A site built mostly from β-strands poses a mixed chemical problem: a binder must cover nonpolar side chains while satisfying the backbone amides and charged groups that lie among them. Here that site belongs to a protein from Clostridiaceae related to bacterial seryl-tRNA synthetase, possibly a single domain of it, and the binder is a nanobody. All structures, and all judgments of whether binding rises, falls or holds, are computed rather than measured.

Target sequence: MKPKDQEVTYQIVKSLQVLSANDRGWTKEVNLVSWNGREPRIDIREWNHELNRMSKGMTLTREEATLLFKALQEHLEA

Starting nanobody: QVQLVESGGGSAQPGGSLRLSCAVSGSIIRVIYAGWFRQAPGKQRELVARIFNQIPKINYADSVKGRFTISRDNGWNTVYLQSNSLKPEDSAVYYCNVILQNLITGGINNYWGQGTQVTVSS

Residues are numbered sequentially along each chain, not by an antibody scheme. The site comprises strand residues between target Gln11 and Asn31, together with the loop residues Asp23, Arg24, His49 and Glu50. Every replacement is in the binder and is made on the best design so far.

## Variant 1: Q54M

Following Q54M, the target is predicted to be bound about as well as by the starting design. In CDR2, Gln54 lies against target Gln17 and hydrogen-bonds to the Val18 backbone. Met54 touches both residues and uses its own backbone to bond to Gln17, which may offset the loss of the amide side chain. The starting design is retained.

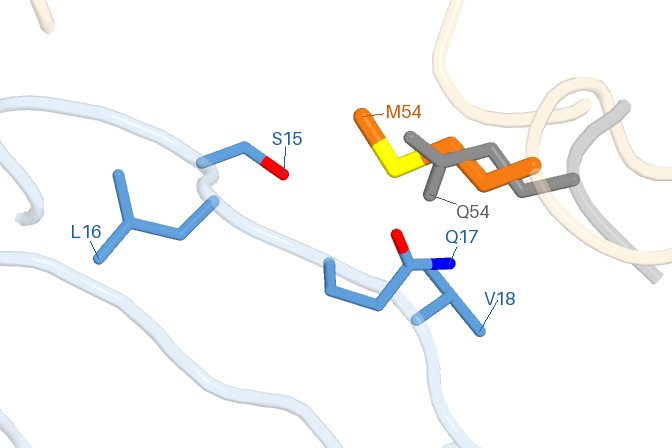
Q54M near target Gln17 and Val18, with the old side chain gray, the new one orange and target residues blue. Only one of the repeated predictions is pictured each time, with dashes for its possible hydrogen bonds; a bond that most other predictions lack is treated as absent in the text.

## Variant 2: F52W/I55V

The binder with F52W/I55V is a much weaker predicted hit than the starting design. In CDR2, Phe52 rests on target Ala21 and Thr27, and Ile55 on Val18 and Ser20. Enlarging one while shortening the other may spoil a close fit, but the variant cannot be placed reliably and the effects are inseparable. It is discarded.

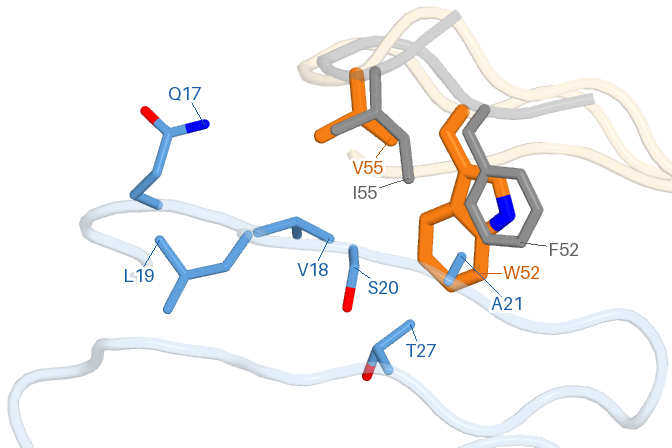
F52W/I55V with target Val18, Ser20, Ala21 and Thr27.

## Variant 3: Y33A

Predicted binding strength for Y33A seems lower than for the starting design. The ring of Tyr33, in CDR1, lies on target Thr27, whereas alanine makes no lasting contact. This isolated replacement suggests that the ring covers useful surface, and tyrosine stays.

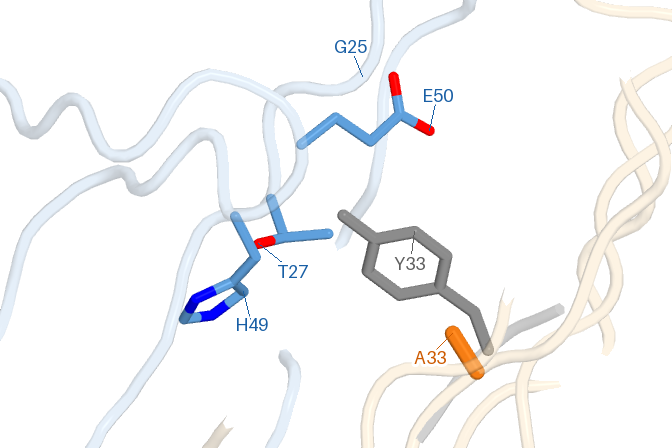
Y33A with target Thr27, His49 and Glu50.

## Variant 4: F52R/G107H

One would expect F52R/G107H to bind the target far more weakly than the starting design. A charge replaces the ring over target Ala21 and Thr27, and a bulky side chain enters CDR3 where glycine only grazes target Ile12 and Val13. Either could be disruptive, and no dependable complex emerges to distinguish them. Neither is kept.

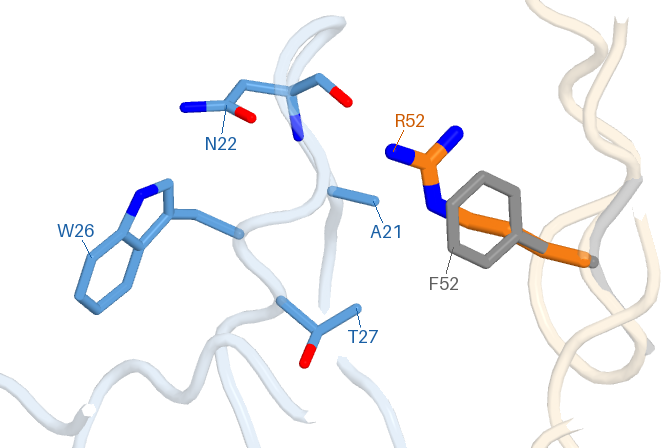
F52R, overlaid on the earlier design's pose, with target Ala21 and Thr27.

## Variant 5: K57R/N97A

Following K57R/N97A, the target is predicted to be bound better than by the starting design. Arg57 in CDR2 reproduces the lysine's interactions: a hydrogen bond to the target Ala21 backbone, contact with Ala21 and Asn22, and a salt bridge to Asp23. In CDR3, Ala97 gives up a marginal contact with target Glu50. Elsewhere, binder Tyr33 gains a hydrogen bond to Glu50, while binder Asn110 loses one to the target His49 backbone.

The broader guanidinium group may suit the acidic loop, or removing Asn97 may let Tyr33 settle against Glu50; neither replacement is tested alone. This becomes the best design so far.

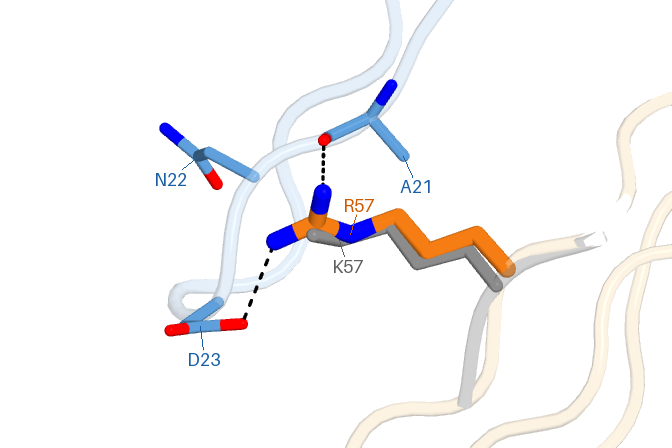
K57R with target Ala21, Asn22 and Asp23.

## Variant 6: I55L/G107W

The binder with I55L/G107W is a much weaker predicted hit than the best design so far, and it has no trustworthy binding pose. Leucine shifts the branch point of the side chain facing target Val18 and Ser20. Tryptophan, the more drastic change, may find no room where glycine skims target Ile12. Both are dropped.

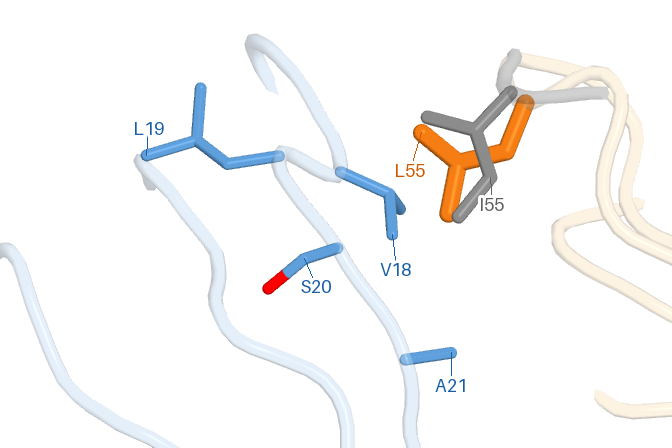
I55L with target Val18, Ser20 and Ala21.

## Variant 7: I32P/R57S

Predicted binding strength for I32P/R57S seems far lower than for the best design so far. Ile32 only brushes target Ser15 and Val18, but proline could distort CDR1. Serine lacks the reach and charge with which Arg57 engages target Ala21 through Asp23. Both explanations remain inferences because the complex is poorly defined, and the pair is set aside.

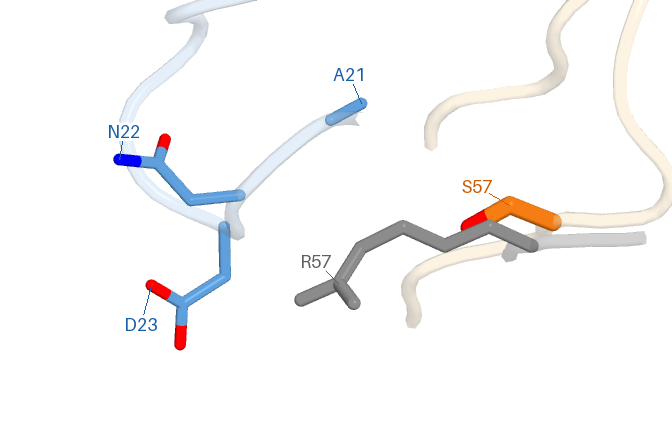
R57S with target Ala21, Asn22 and Asp23.

## Variant 8: G106H/N110A

One would expect G106H/N110A to bind the target more tightly than the best design so far. Gly106 in CDR3 has only glancing contact with target Ile12 through Lys14, whereas His106 lies against Gln11 and Val13 and hydrogen-bonds to the Val13 backbone. Neighboring binder Gly107 gains a backbone-to-backbone hydrogen bond with Ile12. Position 110 stays peripheral, near target His49, with either side chain.

Closer pairing of CDR3 with the target strand is a plausible cause, although N110A may contribute. Both replacements are carried forward.

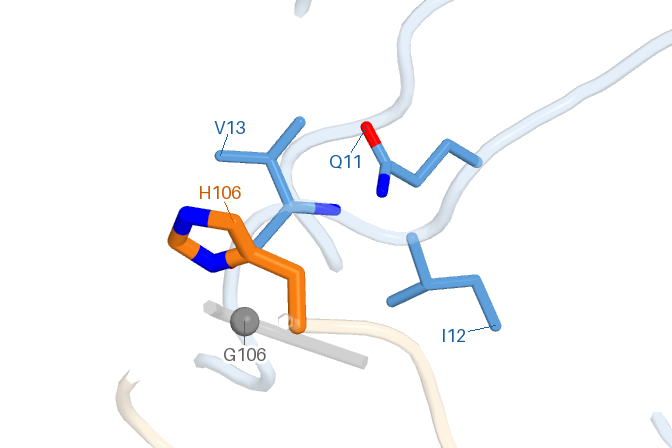
G106H with target Gln11, Ile12 and Val13.

## Variant 9: I55L/G107A

Following I55L/G107A, the target is predicted to be bound much worse than by the best design so far. Leu55 preserves the contacts with target Val18 and Ser20. Ala107, however, loses glycine's backbone bond to target Ile12, and binder Gln101 loses its bond to the target Ser15 backbone. Even a methyl group at 107 may therefore unsettle CDR3, though leucine is not cleared of a role. The variant is discarded.

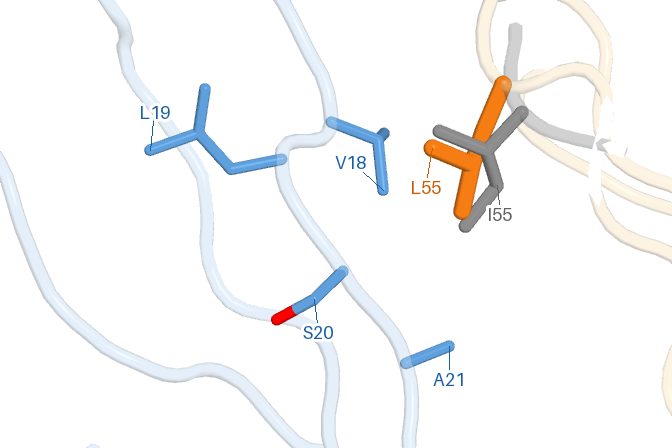
I55L beside target Val18 and Ser20.

## Variant 10: R57F/I99N

The binder with R57F/I99N is a much weaker predicted hit than the best design so far. Phenylalanine can supply neither the hydrogen bond to target Ala21 nor the salt bridge to Asp23. In CDR3, asparagine puts a polar amide where Ile99 meets target His49. With no credible pose the two effects cannot be weighed, and neither replacement is kept.

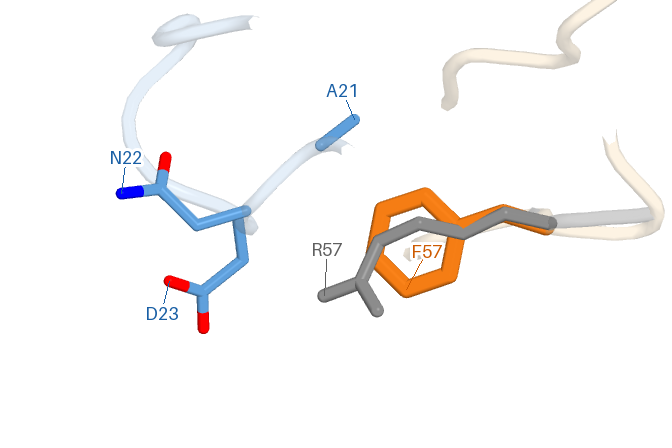
R57F with target Ala21, Asn22 and Asp23.

## Variant 11: R30Q/Q54R

Predicted binding strength for R30Q/Q54R seems far lower than for the best design so far. Arg30 in CDR1 lies against target Ser15 and bonds to its backbone, while the shorter Gln30 hardly reaches it. Arg54 bonds to the target Leu16 backbone and abandons the glutamine's hold on Val18. Binder Gln101 and His106 also lose interactions, suggesting that the disturbance spreads along the strand. The pair is dropped.

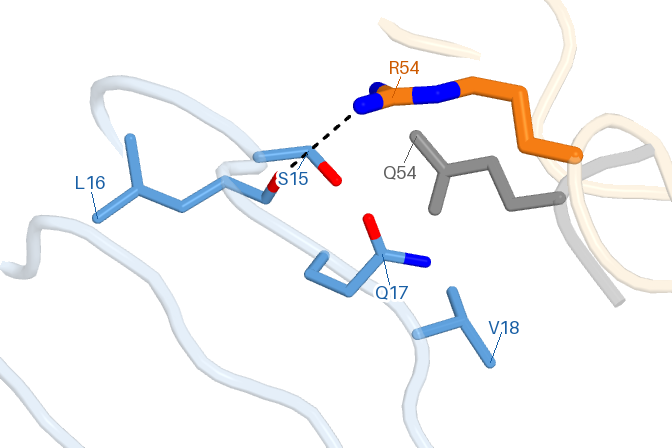
Q54R with target Ser15, Leu16, Gln17 and Val18.

## Variant 12: F52A/N59S

One would expect F52A/N59S to bind the target far more weakly than the best design so far. Both replacements shorten CDR2 side chains, removing the ring on target Ala21 and the amide that hydrogen-bonds to Asp23. A cavity and an unpartnered carboxylate are possible consequences, but the model yields no reliable arrangement. Phe52 and Asn59 stay.

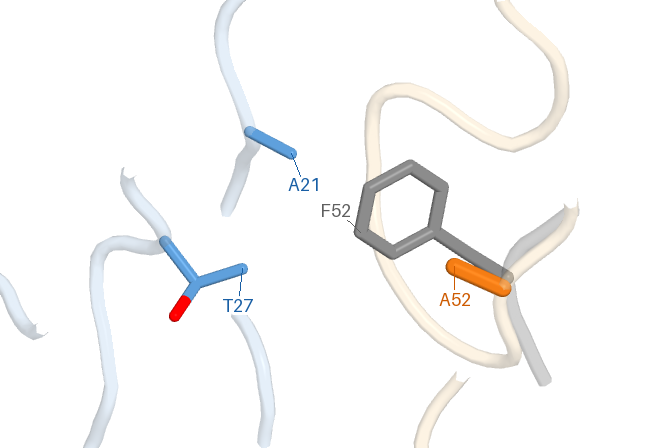
F52A, overlaid on the earlier design's pose, with target Ala21 and Thr27.

## Variant 13: I55M/G107D

Following I55M/G107D, the target is predicted to be bound much worse than by the best design so far, with no convincing pose. Methionine offers target Val18 and Ser20 a more flexible chain than isoleucine. Aspartate adds bulk and charge where the Gly107 backbone pairs with target Ile12, which may obstruct that close approach. Neither is kept.

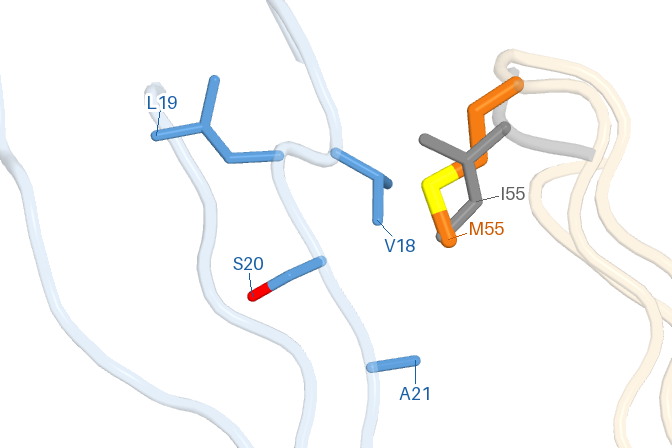
I55M with target Val18, Ser20 and Ala21.

## Variant 14: Y33N/R57A

The binder with Y33N/R57A is a much weaker predicted hit than the best design so far. Neither new residue stays in touch with the target, so the tyrosine's contacts with Thr27 and Glu50 vanish along with the arginine's hold on Ala21 and Asp23. Binder Phe37 also leaves Glu50, and binder Arg50 loses its bond to the Asp23 backbone. The grip on both acidic loops appears to loosen, despite a new contact between binder Ile99 and Glu50. The variant is discarded.

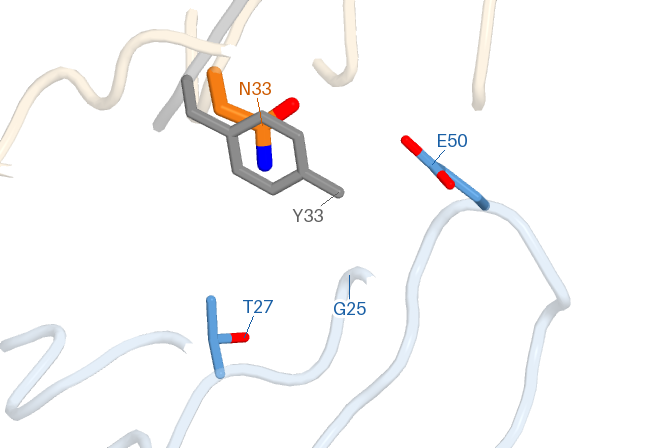
Y33N with target Gly25, Thr27 and Glu50.

## Variant 15: Q101F

Predicted binding strength for Q101F seems higher than for the best design so far. Gln101 in CDR3 hydrogen-bonds to the backbone of target Ile12, Val13 and Ser15 and touches Lys14. Phe101 gives up those bonds and lies across the whole stretch from Ile12 to Ser15. Binder His106 loses its Gln11 contact and its bond to Val13, while binder Asn59 gains packing against target Asp23.

The gain belongs to this single replacement, and it suggests that burying this strand surface outweighs hydrogen bonds that water could also supply. Phe101 is carried forward.

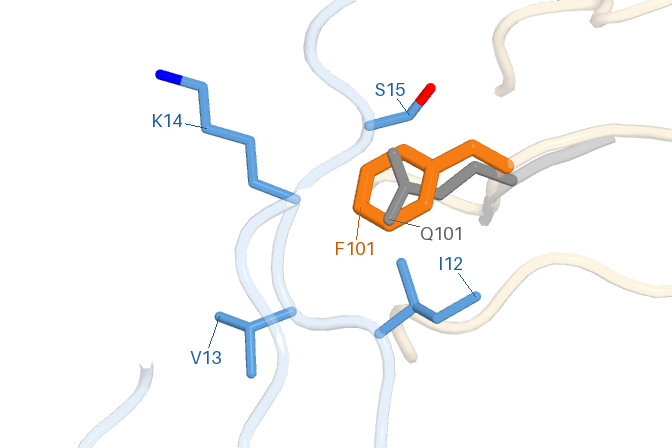
Q101F with target Ile12, Val13, Lys14 and Ser15.

## Variant 16: Y33D/N59R

One would expect Y33D/N59R to bind the target far more weakly than the best design so far. Aspartate removes the ring over target Thr27 and may repel Glu50. Arg59 could in principle complement target Asp23, but might crowd binder Arg50 and Arg57. No well-defined complex is available to check either idea, and both replacements are dropped.

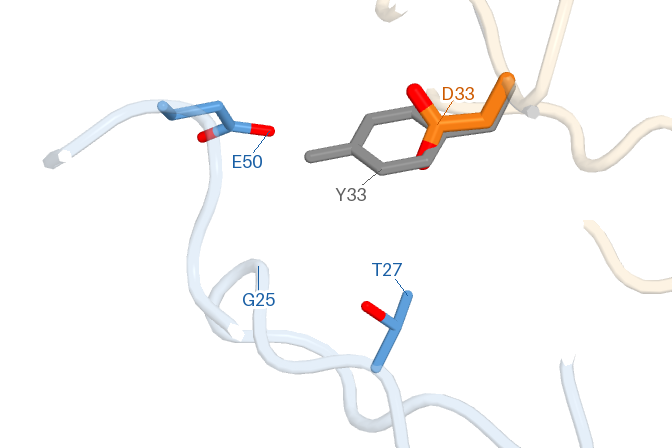
Y33D, overlaid on the earlier design's pose, with target Thr27 and Glu50.

## Variant 17: I32S/Y33K

Following I32S/Y33K, the target is predicted to be bound much worse than by the best design so far, and the binder's placement is uncertain. Ile32 makes only faint contact with target Ser15, Val18 and Glu29, but may support CDR1. Lys33 offers a charge suited to target Glu50 yet lacks the flat ring that covers Thr27, as does every substitute tried here. The pair is set aside.

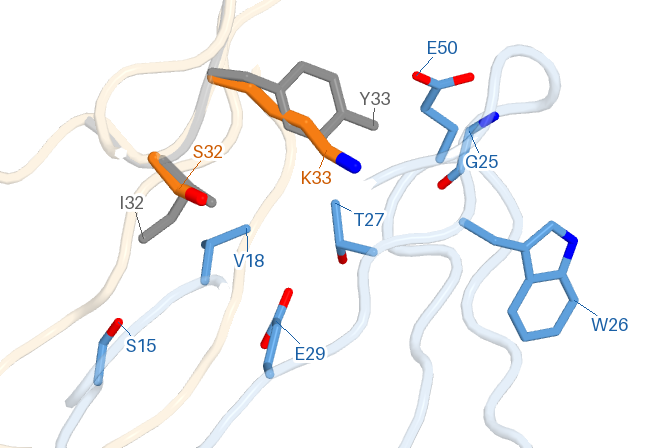
I32S/Y33K, overlaid on the earlier design's pose, with target Ser15, Val18, Thr27, Glu29 and Glu50.

## Variant 18: G107S/N109D

The binder with G107S/N109D is a weaker predicted hit than the best design so far. Ser107 merely grazes target Ile12, without glycine's backbone bond. Binder Thr105 also loses its backbone bond to target Gln11, and binder Asn59 its contact with Asp23. Position 109 has no persistent target contact in either form, so a side chain at 107 is the likelier cause, although the added charge may matter. Neither is kept.

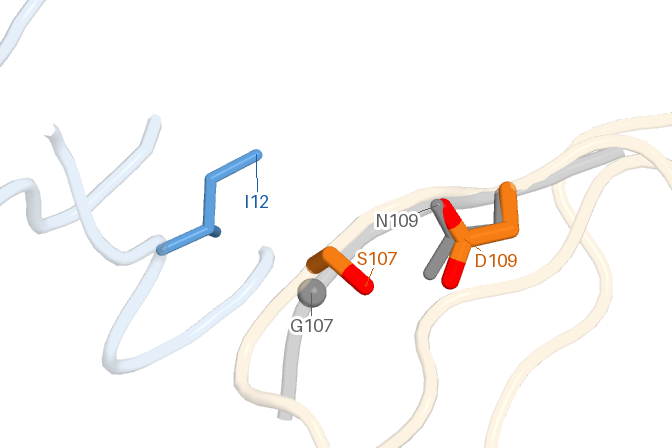
G107S/N109D with target Ile12.

## What the target asks of a binder

The best design overall is variant 15, which carries K57R/N97A/Q101F/G106H/N110A. It is predicted to bind far better than the starting nanobody, and its interface is modelled with confidence.

Final nanobody: QVQLVESGGGSAQPGGSLRLSCAVSGSIIRVIYAGWFRQAPGKQRELVARIFNQIPRINYADSVKGRFTISRDNGWNTVYLQSNSLKPEDSAVYYCAVILFNLITHGINAYWGQGTQVTVSS

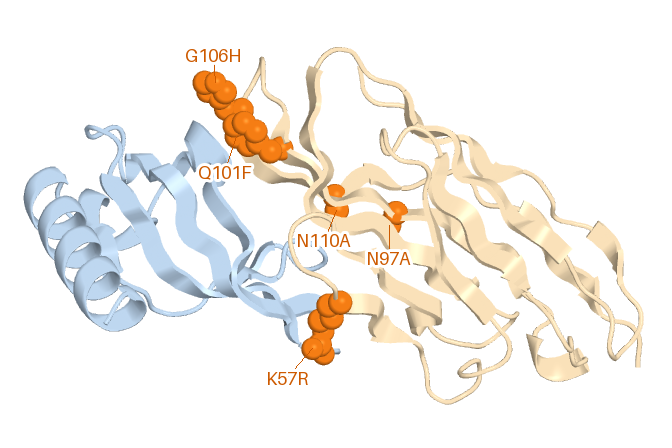
The final complex, with the target pale blue, the binder pale orange and side chains that differ from the start as orange spheres.

Along target Gln11 through Ser15, the predictions favor a CDR3 that combines side-chain cover with backbone pairing. Binder Phe101 spans the strand, His106 meets Val13, Ile108 meets Ile12 and His49, and the backbones of Thr105 and Gly107 bond to Gln11 and Ile12. Glycine appears best at 107: every variant with a side chain there fares worse, although each carries a second replacement.

Over target Ser15 through Ala21, the favored design keeps the long hydrogen-bond donor Arg30 and the nonpolar Phe52 and Ile55, with evidence only from paired replacements. Position 54 accepts methionine as well as glutamine.

Around target Asp23 and Glu50, the predictions favor long basic side chains at binder positions 50 and 57, with Asn59 beside Asp23. Arg50 forms a salt bridge to Glu50. Arg57 holds Ala21 and Asn22, though its salt bridge to Asp23 is absent from the final model. Tyr33 supplies a ring for Thr27 and a hydroxyl for Glu50, supported by Phe37 at Glu50 and Ile99 at His49.

The predictions argue against removing the ring at 33 and, less directly, against adding bulk at 107, changing the size or charge of residue 52, or placing short or uncharged side chains at 57.